The site on the glyoxalase-like domain-containing protein from Amycolatopsis sp. CA-230715 poses a mixed chemical problem. A helix and neighbouring strands present aliphatic side chains, while lysine, arginine and acidic residues lie close by. A binder has to cover the nonpolar surface without leaving polar groups stripped of water and unpaired.

Target sequence: MMTPNLTIDCADPVRLAEFWREALDYQAGDTPESIVDPEGCGLRLRFQQVPEPKTVKNRMHLDLTDVGGGPGVPLAERTRRVIAKAERLVAAGATVLQVLDPPGMDFYSVVLRDPEGNEFCVK

Starting antibody Fv: VH: QVQLVQSGAEMKKPGSSVKVSCKASGGTFGNDAVDWVRQAPGQGLEWMGGIFFSIGITKYAEKFQGRLTITADRATNTAYMELSSLRFEDTAIYYCARSKYDWFELESEFYWGQGTLVTVSS VL: DIVMTQSPLSLPVTPGEPASISCRSNQSLPEYDGHIDLNWYLQRPGQSPQVLIYFASRRFPGVPDRFSGSGSGTDFTLKISRVEAEDVGVYYCMQDERQIYTFGPGTKVDIK

The two are predicted to dock like this:
């Protein structure tokens, strides 16, 4: 059985691993540069130091899709949960880029950057 | 189209607080940020802090931590700043600005209000 | 932690001649979304600031072609190809690091 890992190239692997451990409710892996899903279901993440900086928008990004609790949860409550998660992540070193709240649509999403500028969504 | 209208000039004593309003006219702030910038007489521009209007997440320059509170009232489409423990050097014009940022469409804009003079004197 | 400087701080100009203003940061400015968030503003006497350039080199709609911005890393430049009388005022650069902003000290452009 093949289970993929995700490697994220970065400038400060330990700090970025700490951020994403918080963001995903993961645990530390076997090194300070890795994190794992304690339930064993999610991707293992590894953070790898590289000399080159991020220069363009990422073409791949993570979506944290379970924050609102899914379509069975009223939109107002999903929105409250997404905002609360965004606040927690900002306290951990993220920045808010944009709020996506199109009129008449049944979703709410916040676009953020992690401490090294990698874009991701909370929804 | 959308204009930023700020509250009128204030005369304040040292140790007091001032609250300045910034209302979007002809539209709404929507999901944009509202930032506050001040300019002391004869001096340059100084960013103080801001708020992401719809979600209420704030950001503050380190210098103003503990004295500055920025809030948003979505019902009246108005952002506020409140600066406490005023000093003589807080005499300045206080500007609000609407920060429209959309990296999906490669936009970054800063639309300014007219400014509010706050004078701190005995 | 980012400190922005500008040179010169005062720039007397003759109408019709070019002008150049330098903005420098103490650290390389980060690139987010493939762009450097370095903006230029003009504050004319008695007015609110107005945007001229965003993303280091993009003119805001309605800004005359005589204004251009360039630069990367720590060094950025605003050029006015032919100064006009209406160009007097104070020019500020501003950087945006994770939506924490820092202004340069300003360059006062005035007619000789």
């Amino acid at each position: 059985m093949m289970t993929p890992n995700l490697t994220i190239d970065c400038a400060d692997p330990v700090r970025l691993a700490e951020f994403w451990r918080e963001a995903l409710d993961y645990q530390a892996g076997d090194t300070p540069e890795s994190i794992v899903d304690p339930e064993g279901c999610g991707l293992r993440l590894r953070f790898q130091q590289v000399p080159e900086p991020k220069t363009v928008k990422n073409r791949m990004h993570l979506d944290l899709t379970d924050v609102g609790g899914g379509p069975g949860v009223p939109l107002a409550e999903r929105t409250r949960r997404v905002i609360a998660k965004a606040e927690r992540l900002v306290a951990a070193g993220a920045t808010v880029l944009q709020v996506l709240d199109p009129p008449g649509m049944d979703f709410y999403s916040v676009v953020l950057r992690d401490p090294e500028g990698n874009e991701f969504c909370v929804k | 189209q959308v204009q930023l209208v700020q509250s009128g000039a204030e005369m304040k004593k040292p140790g007091s607080s001032v609250k300045v309003s910034c209302k979007a006219s002809g539209g709404t702030f929507g999901n944009d940020a509202v930032d506050w910038v001040r300019q002391a007489p004869g001096q340059g521009l100084e960013w103080m802090g801001g708020i992401f209007f719809s979600i209420g997440i704030t950001k503050y320059a380190e210098k103003f931590q503990g004295r500055l509170t920025i809030t948003a009232d979505r019902a009246t489409n108005t952002a506020y700043m409140e600066l406490s423990s005023l000093r003589f050097e807080d005499t300045a014009i206080y500007y609000c600005a609407r920060s429209k940022y959309d990296w999906f469409e490669l936009e970054s804009e800063f639309y300014w209000g007219q400014g509010t003079l706050v004078t701190v004197s005995s | 932690d980012i400190v922005m400087t500008q040179s010169p701080l005062s720039l007397p100009v003759t109408p019709g001649e070019p002008a150049s203003i330098s903005c420098r940061s103490n650290q390389s400015l980060p690139e987010y979304d493939g762009h450097i968030d370095l903006n230029w503003y003009l504050q004319r006497p008695g007015q609110s600031p107005q945007v001229l350039i965003y993303f280091a080199s993009r003119r805001f709609p309605g800004v005359p072609d005589r204004f251009s911005g360039s630069g990367s890393g720590t060094d950025f430049t605003l050029k006015i190809s032919r100064v006009e009388a209406e160009d007097v005022g104070v020019y500020y650069c501003m950087q945006d690091e994770r939506q924490i902003y820092t202004f340069g000290p300003g360059t006062k452009v005035d007619i000789k």

All structures and binding effects described here are computed predictions, not laboratory measurements. Binder residues carry H: for the heavy chain or L: for the light chain, and target residues have no prefix. Numbering is sequential along each chain and follows no antibody convention. Each step modifies the parent, the best design up to that point.

Step 1 makes L:Q99N in CDR-L3, where the glutamine hydrogen-bonds to the backbone of V96. Introducing the edit gives no appreciable shift in predicted binding, and the parent is retained. The asparagine makes the same bond, which suggests that the shorter amide still reaches the strand.

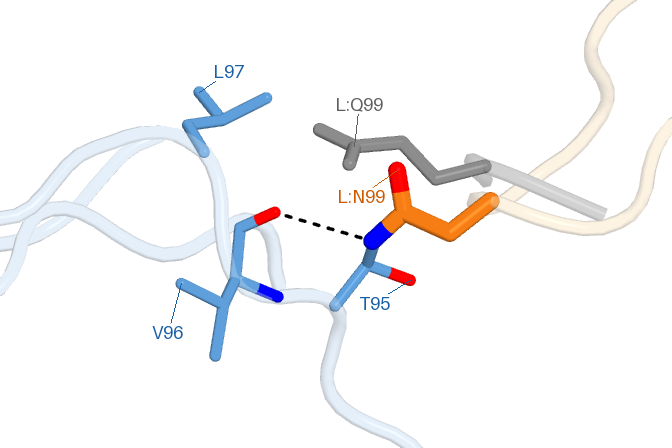
L:Q99N beside T95, V96 and L97, with the old side chain in gray, the new one in orange and target residues in blue. Only one of the repeated predictions is pictured each time, with dashes for its possible hydrogen bonds; some don't hold up in repeat predictions, and the text doesn't count them.

Step 2 makes H:I57P in CDR-H2, where the isoleucine rests against the helix residues A86, E87 and V90. The prediction: a far worse binder, and the edit is dropped. The proline cannot be placed with confidence, so its contacts are unknown. Its ring restricts the backbone and removes an amide hydrogen, which may distort the loop facing the helix.

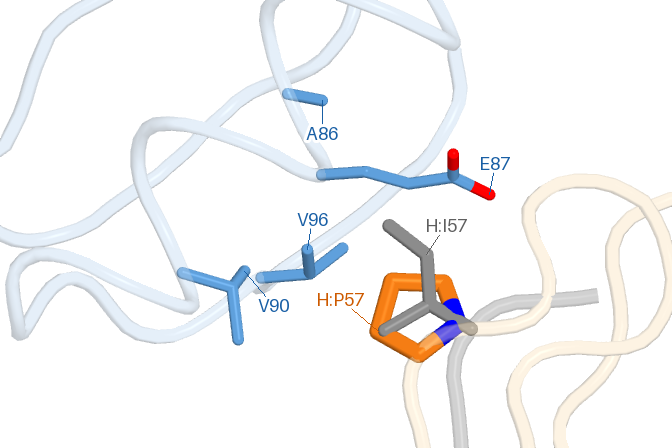
H:I57P with target residues A86, E87, V90 and V96.

Step 3 combines H:G30N in CDR-H1 with L:Y32L in CDR-L1. The glycine has no persistent target contact, and the tyrosine lies against R113. Swapping in the pair yields a stronger predicted binder, which becomes the parent. H:N30 also lacks a stable contact, whereas L:L32 meets R113 and G117 and hydrogen-bonds to K54 through its own backbone. Elsewhere, H:I55 reaches V110, framework residue H:R74 forms a salt bridge with D101, and the backbone of H:W103 bonds to K57. The smaller leucine may let the Fv settle closer, although the effects of the two edits cannot be separated.

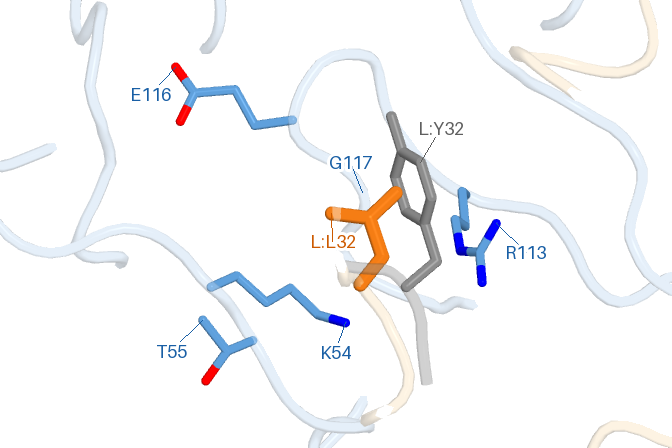
L:Y32L with target residues K54, T55, R113, E116 and G117.

Step 4 makes H:F52G in CDR-H2, where the phenyl ring covers V96 and L97. The expectation from the model is that binding weakens sharply, so the parent stands. No reliable placement emerges for the glycine. Removing the ring probably uncovers nonpolar strand surface and makes the loop more flexible.

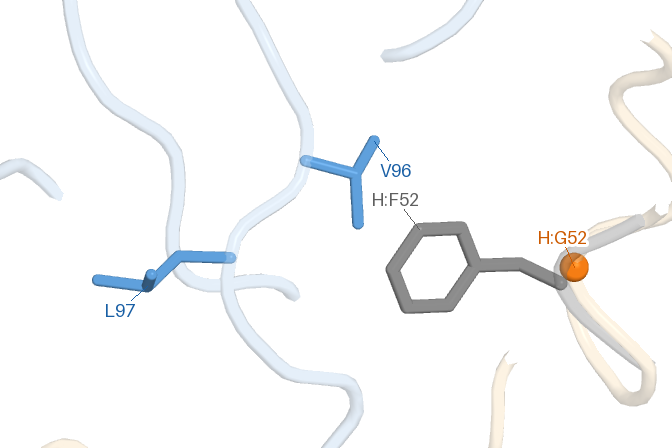
H:F52G with target residues V96 and L97.

Step 5 makes L:Q99V, replacing a glutamine that in this parent touches T95 and bonds to the V96 backbone. The calculations indicate that the edit strongly disfavors complex formation, and it is discarded. Valine only grazes T95, and both the H:W103 bond to K57 and the L:L32 contact with R113 disappear. Since asparagine is tolerated here, the likely cause is the loss of a side chain able to hydrogen-bond to the strand.

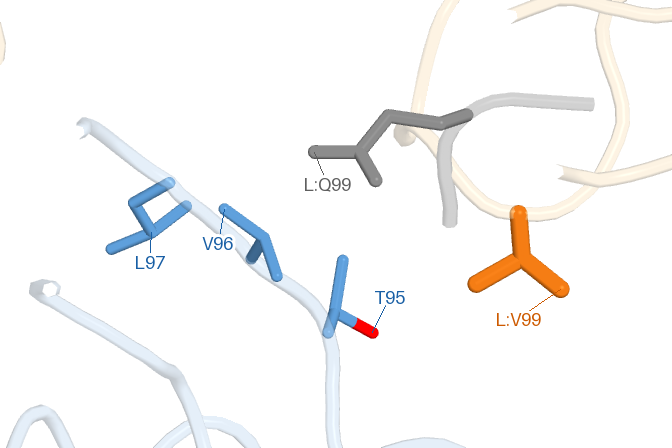
L:Q99V with target residues T95, V96 and L97.

Step 6 pairs H:Y101W in CDR-H3 with L:R98Y in CDR-L3. The original tyrosine sits on L97, and the arginine hydrogen-bonds to the backbone of G93. Introducing both brings a large decline in predicted binding, and neither is kept. H:W101 only skims L97 and Q98, while L:Y98 gives up the G93 bond and leans on R113. L:L32 loses R113, and H:W103 loses both its K57 bond and its contact with V111. The new rings may displace their neighbours, but either edit could be responsible.

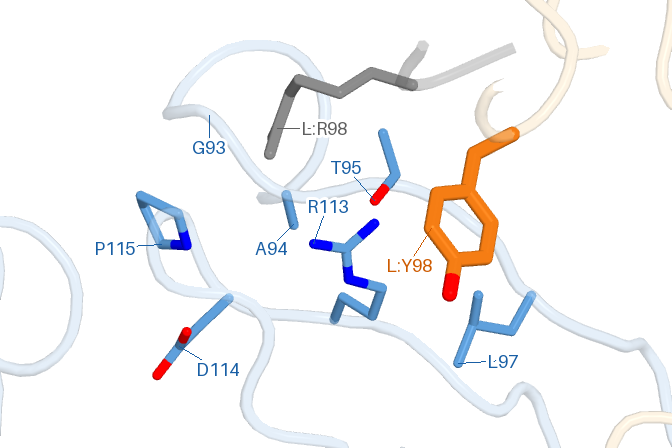
L:R98Y with target residues including G93, T95, L97 and R113.

Step 7 makes L:D33N in CDR-L1. The aspartate forms salt bridges with K54 and R113 but also lies near the like charge of E119. The computed result: a much worse binder, leaving the parent unchanged. The neutral amide rests against K57 with no salt bridges, and the H:W103 bond to K57 is lost. Attraction to the basic residues apparently outweighs any repulsion from E119.

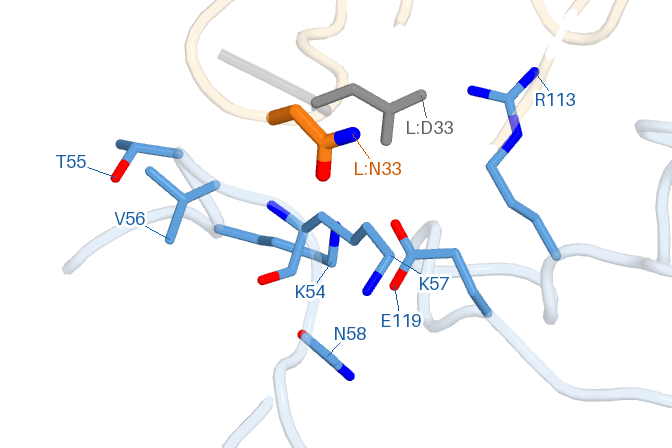
L:D33N with target residues including K54, K57, R113 and E119.

Step 8 makes H:N31Q in CDR-H1, where the asparagine contacts V99. Swapping in glutamine leaves the Fv a stronger binder in the model, and the edit is carried forward. H:Q31 lies against D101 and hydrogen-bonds to its backbone. In addition, H:S54 gains a hydrogen bond to Y108 and H:F104 regains contact with V111. The extra methylene plausibly lets the amide reach the loop beyond the strand.

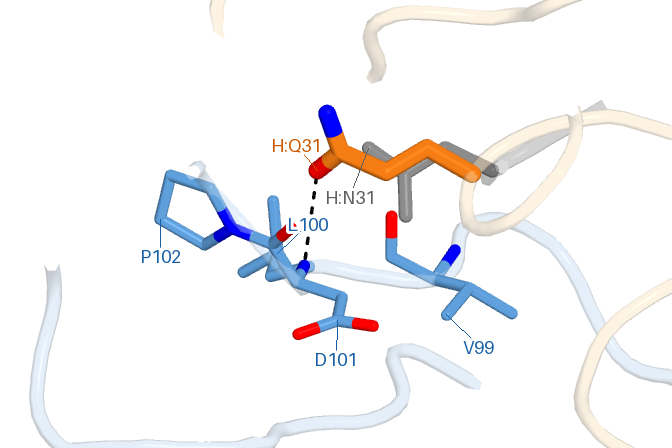
H:N31Q with target residues V99, L100, D101 and P102.

Step 9 combines H:I55L in CDR-H2 with L:Q99N. The isoleucine occupies a nonpolar patch formed by I83, V96, V99 and V110, and the glutamine bonds to the V96 backbone. The pair is expected to strengthen binding and defines the new parent. Both new residues keep their predecessors' partners, and H:I57 picks up contact with A86. The neutral result for L:Q99N in step 1 hints that the branching of leucine suits the patch better, but that comparison involves a different parent.

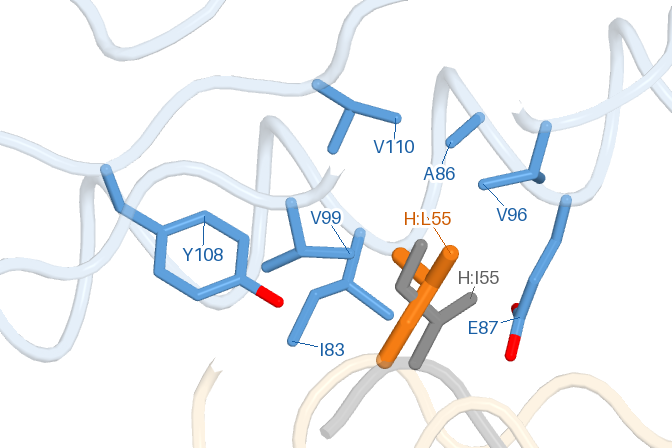
H:I55L with target residues including I83, A86, V96, V99 and V110.

Step 10 makes H:L55F at that same patch, where the leucine meets I83, V96, V99 and V110. By calculation, the edit heavily disfavors the complex, and leucine stays. Phenylalanine touches the same residues, while H:I57 loses A86. These contacts hardly explain so large an effect, though the bulkier ring may hold the loop away from the helix.

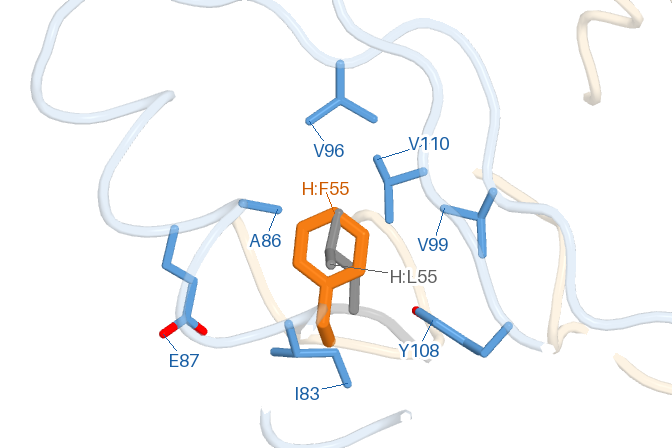
H:L55F with target residues including I83, A86, V96, V99 and V110.

Step 11 restores two starting residues through H:Q31N and H:L55I. In the parent, the glutamine contacts L100 and D101 and bonds to the D101 backbone, while the leucine fills the nonpolar patch. Introducing the reversions produces a steep fall in predicted binding, and both are rejected. H:N31 retreats to V99 without the backbone bond, H:I55 misses V96, and H:S54 no longer nestles against Y108. The result agrees with steps 8 and 9 on the apparent value of reach and shape, without apportioning the loss.

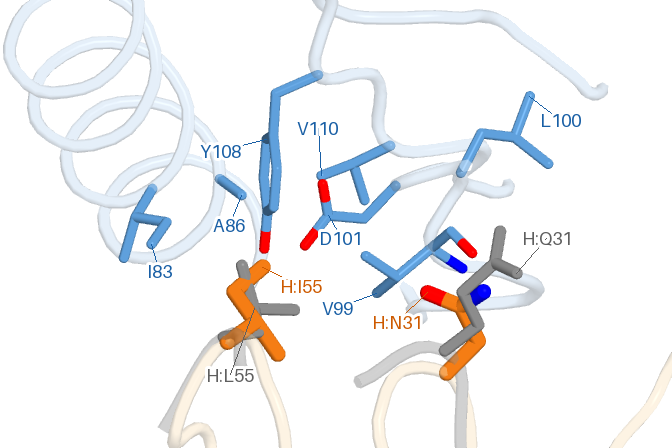
H:L55I and H:Q31N with target residues including I83, V99, L100, D101, Y108 and V110.

Step 12 makes H:F104M in CDR-H3. The phenylalanine lies over Q98 and L100, and its backbone hydrogen-bonds to K57. The modelled outcome: essentially no change in binding, so the parent is kept. Methionine preserves the backbone bond but not the side-chain contacts, which suggests that the ring contributes little.

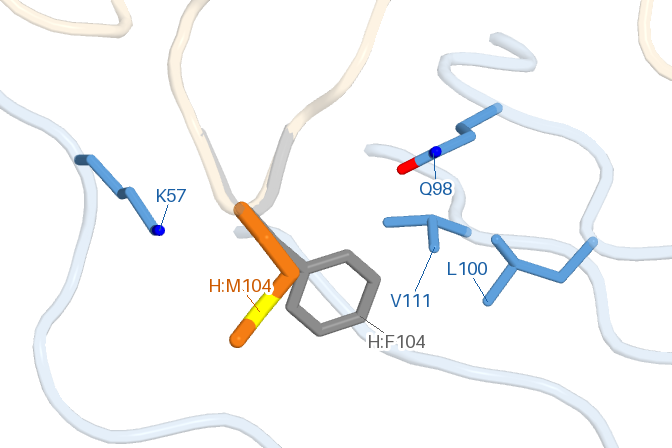
H:F104M with target residues K57, Q98, L100 and V111.

Step 13 joins H:F52Q to the CDR-L1 edit L:E31L. The phenylalanine contacts V96, and the glutamate contacts T55. Swapping in both leaves a weaker predicted binder, which is set aside. H:Q52 touches V96 and V99 and L:L31 still meets T55, so lost contacts do not explain the decline. A polar amide may be a poor cover for valines, but the removal of the light-chain charge could also matter.

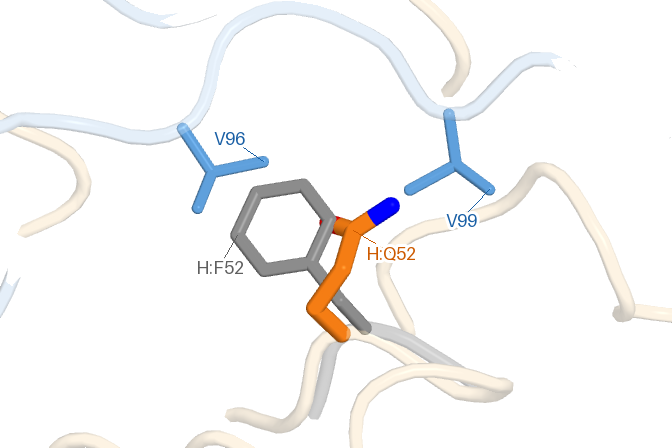
H:F52Q with target residues V96 and V99.

Step 14 combines H:S54A in CDR-H2 with H:Y101W. The serine touches and hydrogen-bonds to Y108, and the tyrosine rests on L97. The expectation is that the pair greatly weakens binding, and it is not adopted. Alanine, lacking the hydroxyl, merely brushes I83, V99 and Y108, and tryptophan again makes only marginal contact with L97 and Q98. L:D33 gains contact with K57 and a bond to its backbone, but H:Q31 loses its D101 bond, and H:W103 loses its K57 bond and its contact with H61. Tryptophan is a plausible common cause here and in step 6, although it is never tested alone.

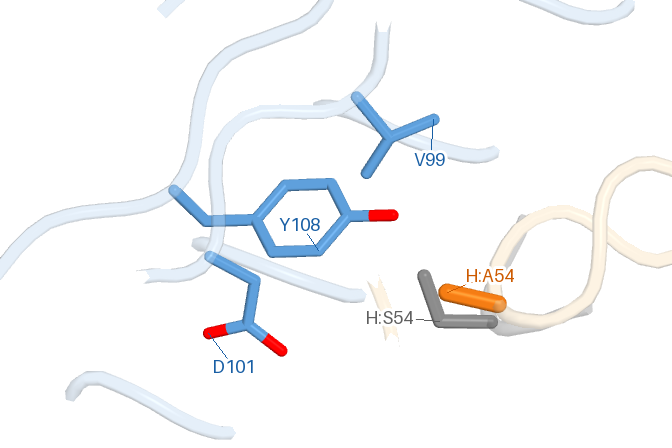
H:S54A with target residues V99, D101 and Y108.

Step 15 makes L:L32D and L:N99D. The leucine lies against R113 with its backbone bonded to K54, and the asparagine bonds to the V96 backbone. The calculations indicate that these edits disfavor complex formation, and the parent remains. L:D32 still touches R113 but forms no salt bridge and loses the K54 bond, while L:D99 scarcely reaches V96. The contacts of H:I57 with A86 and H:L106 with K57 also vanish. A carboxylate cannot donate a hydrogen bond as an amide does, which may account for part of the joint loss.

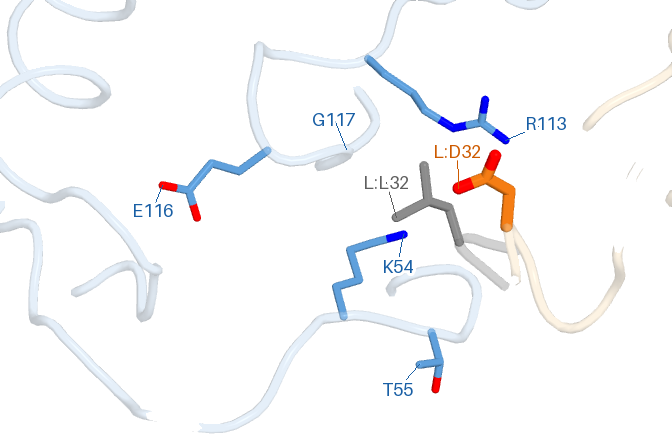
L:L32D with target residues K54, T55, R113, E116 and G117.

The best design overall is that of step 9, carrying H:G30N, H:N31Q, H:I55L, L:Y32L and L:Q99N. It is predicted to bind far better than the starting Fv, and its interface is modelled with confidence.

Final sequence: VH: QVQLVQSGAEMKKPGSSVKVSCKASGGTFNQDAVDWVRQAPGQGLEWMGGIFFSLGITKYAEKFQGRLTITADRATNTAYMELSSLRFEDTAIYYCARSKYDWFELESEFYWGQGTLVTVSS VL: DIVMTQSPLSLPVTPGEPASISCRSNQSLPELDGHIDLNWYLQRPGQSPQVLIYFASRRFPGVPDRFSGSGSGTDFTLKISRVEAEDVGVYYCMQDERNIYTFGPGTKVDIK

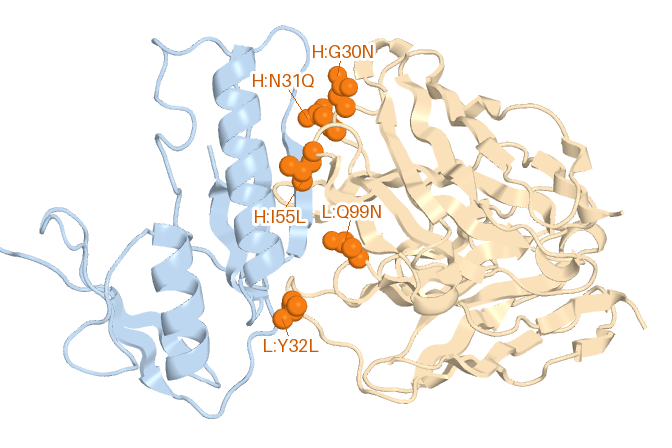
The whole final complex, with the target in pale blue, the binder in pale orange and side chains that differ from the start as orange spheres.

For this target, the predictions favor a closely fitted nonpolar CDR-H2, with H:F52 on V96, H:L55 among I83, V96, V99 and V110, and H:I57 along the helix. CDR-H3 adds H:Y101 on L97 and the unedited H:W103, which spans K57, H61, L97, V111 and E119, while H:F104 can give way to methionine. Around this core, the predictions favor well-paired polar groups: the long amide of H:Q31 at the D101 backbone, an amide of either length at L:99 for the V96 backbone, and the negative charge of L:D33 near K54 and R113. The hydroxyl of H:S54 and the leucine at L:32 also appear useful, though only paired edits support them. The changes to avoid are glycine at H:52, phenylalanine at H:55, proline at H:57, valine at L:99 and neutralization of L:D33, together with, less certainly, tryptophan at H:101, glutamine at H:52 and aspartate at L:32 or L:99.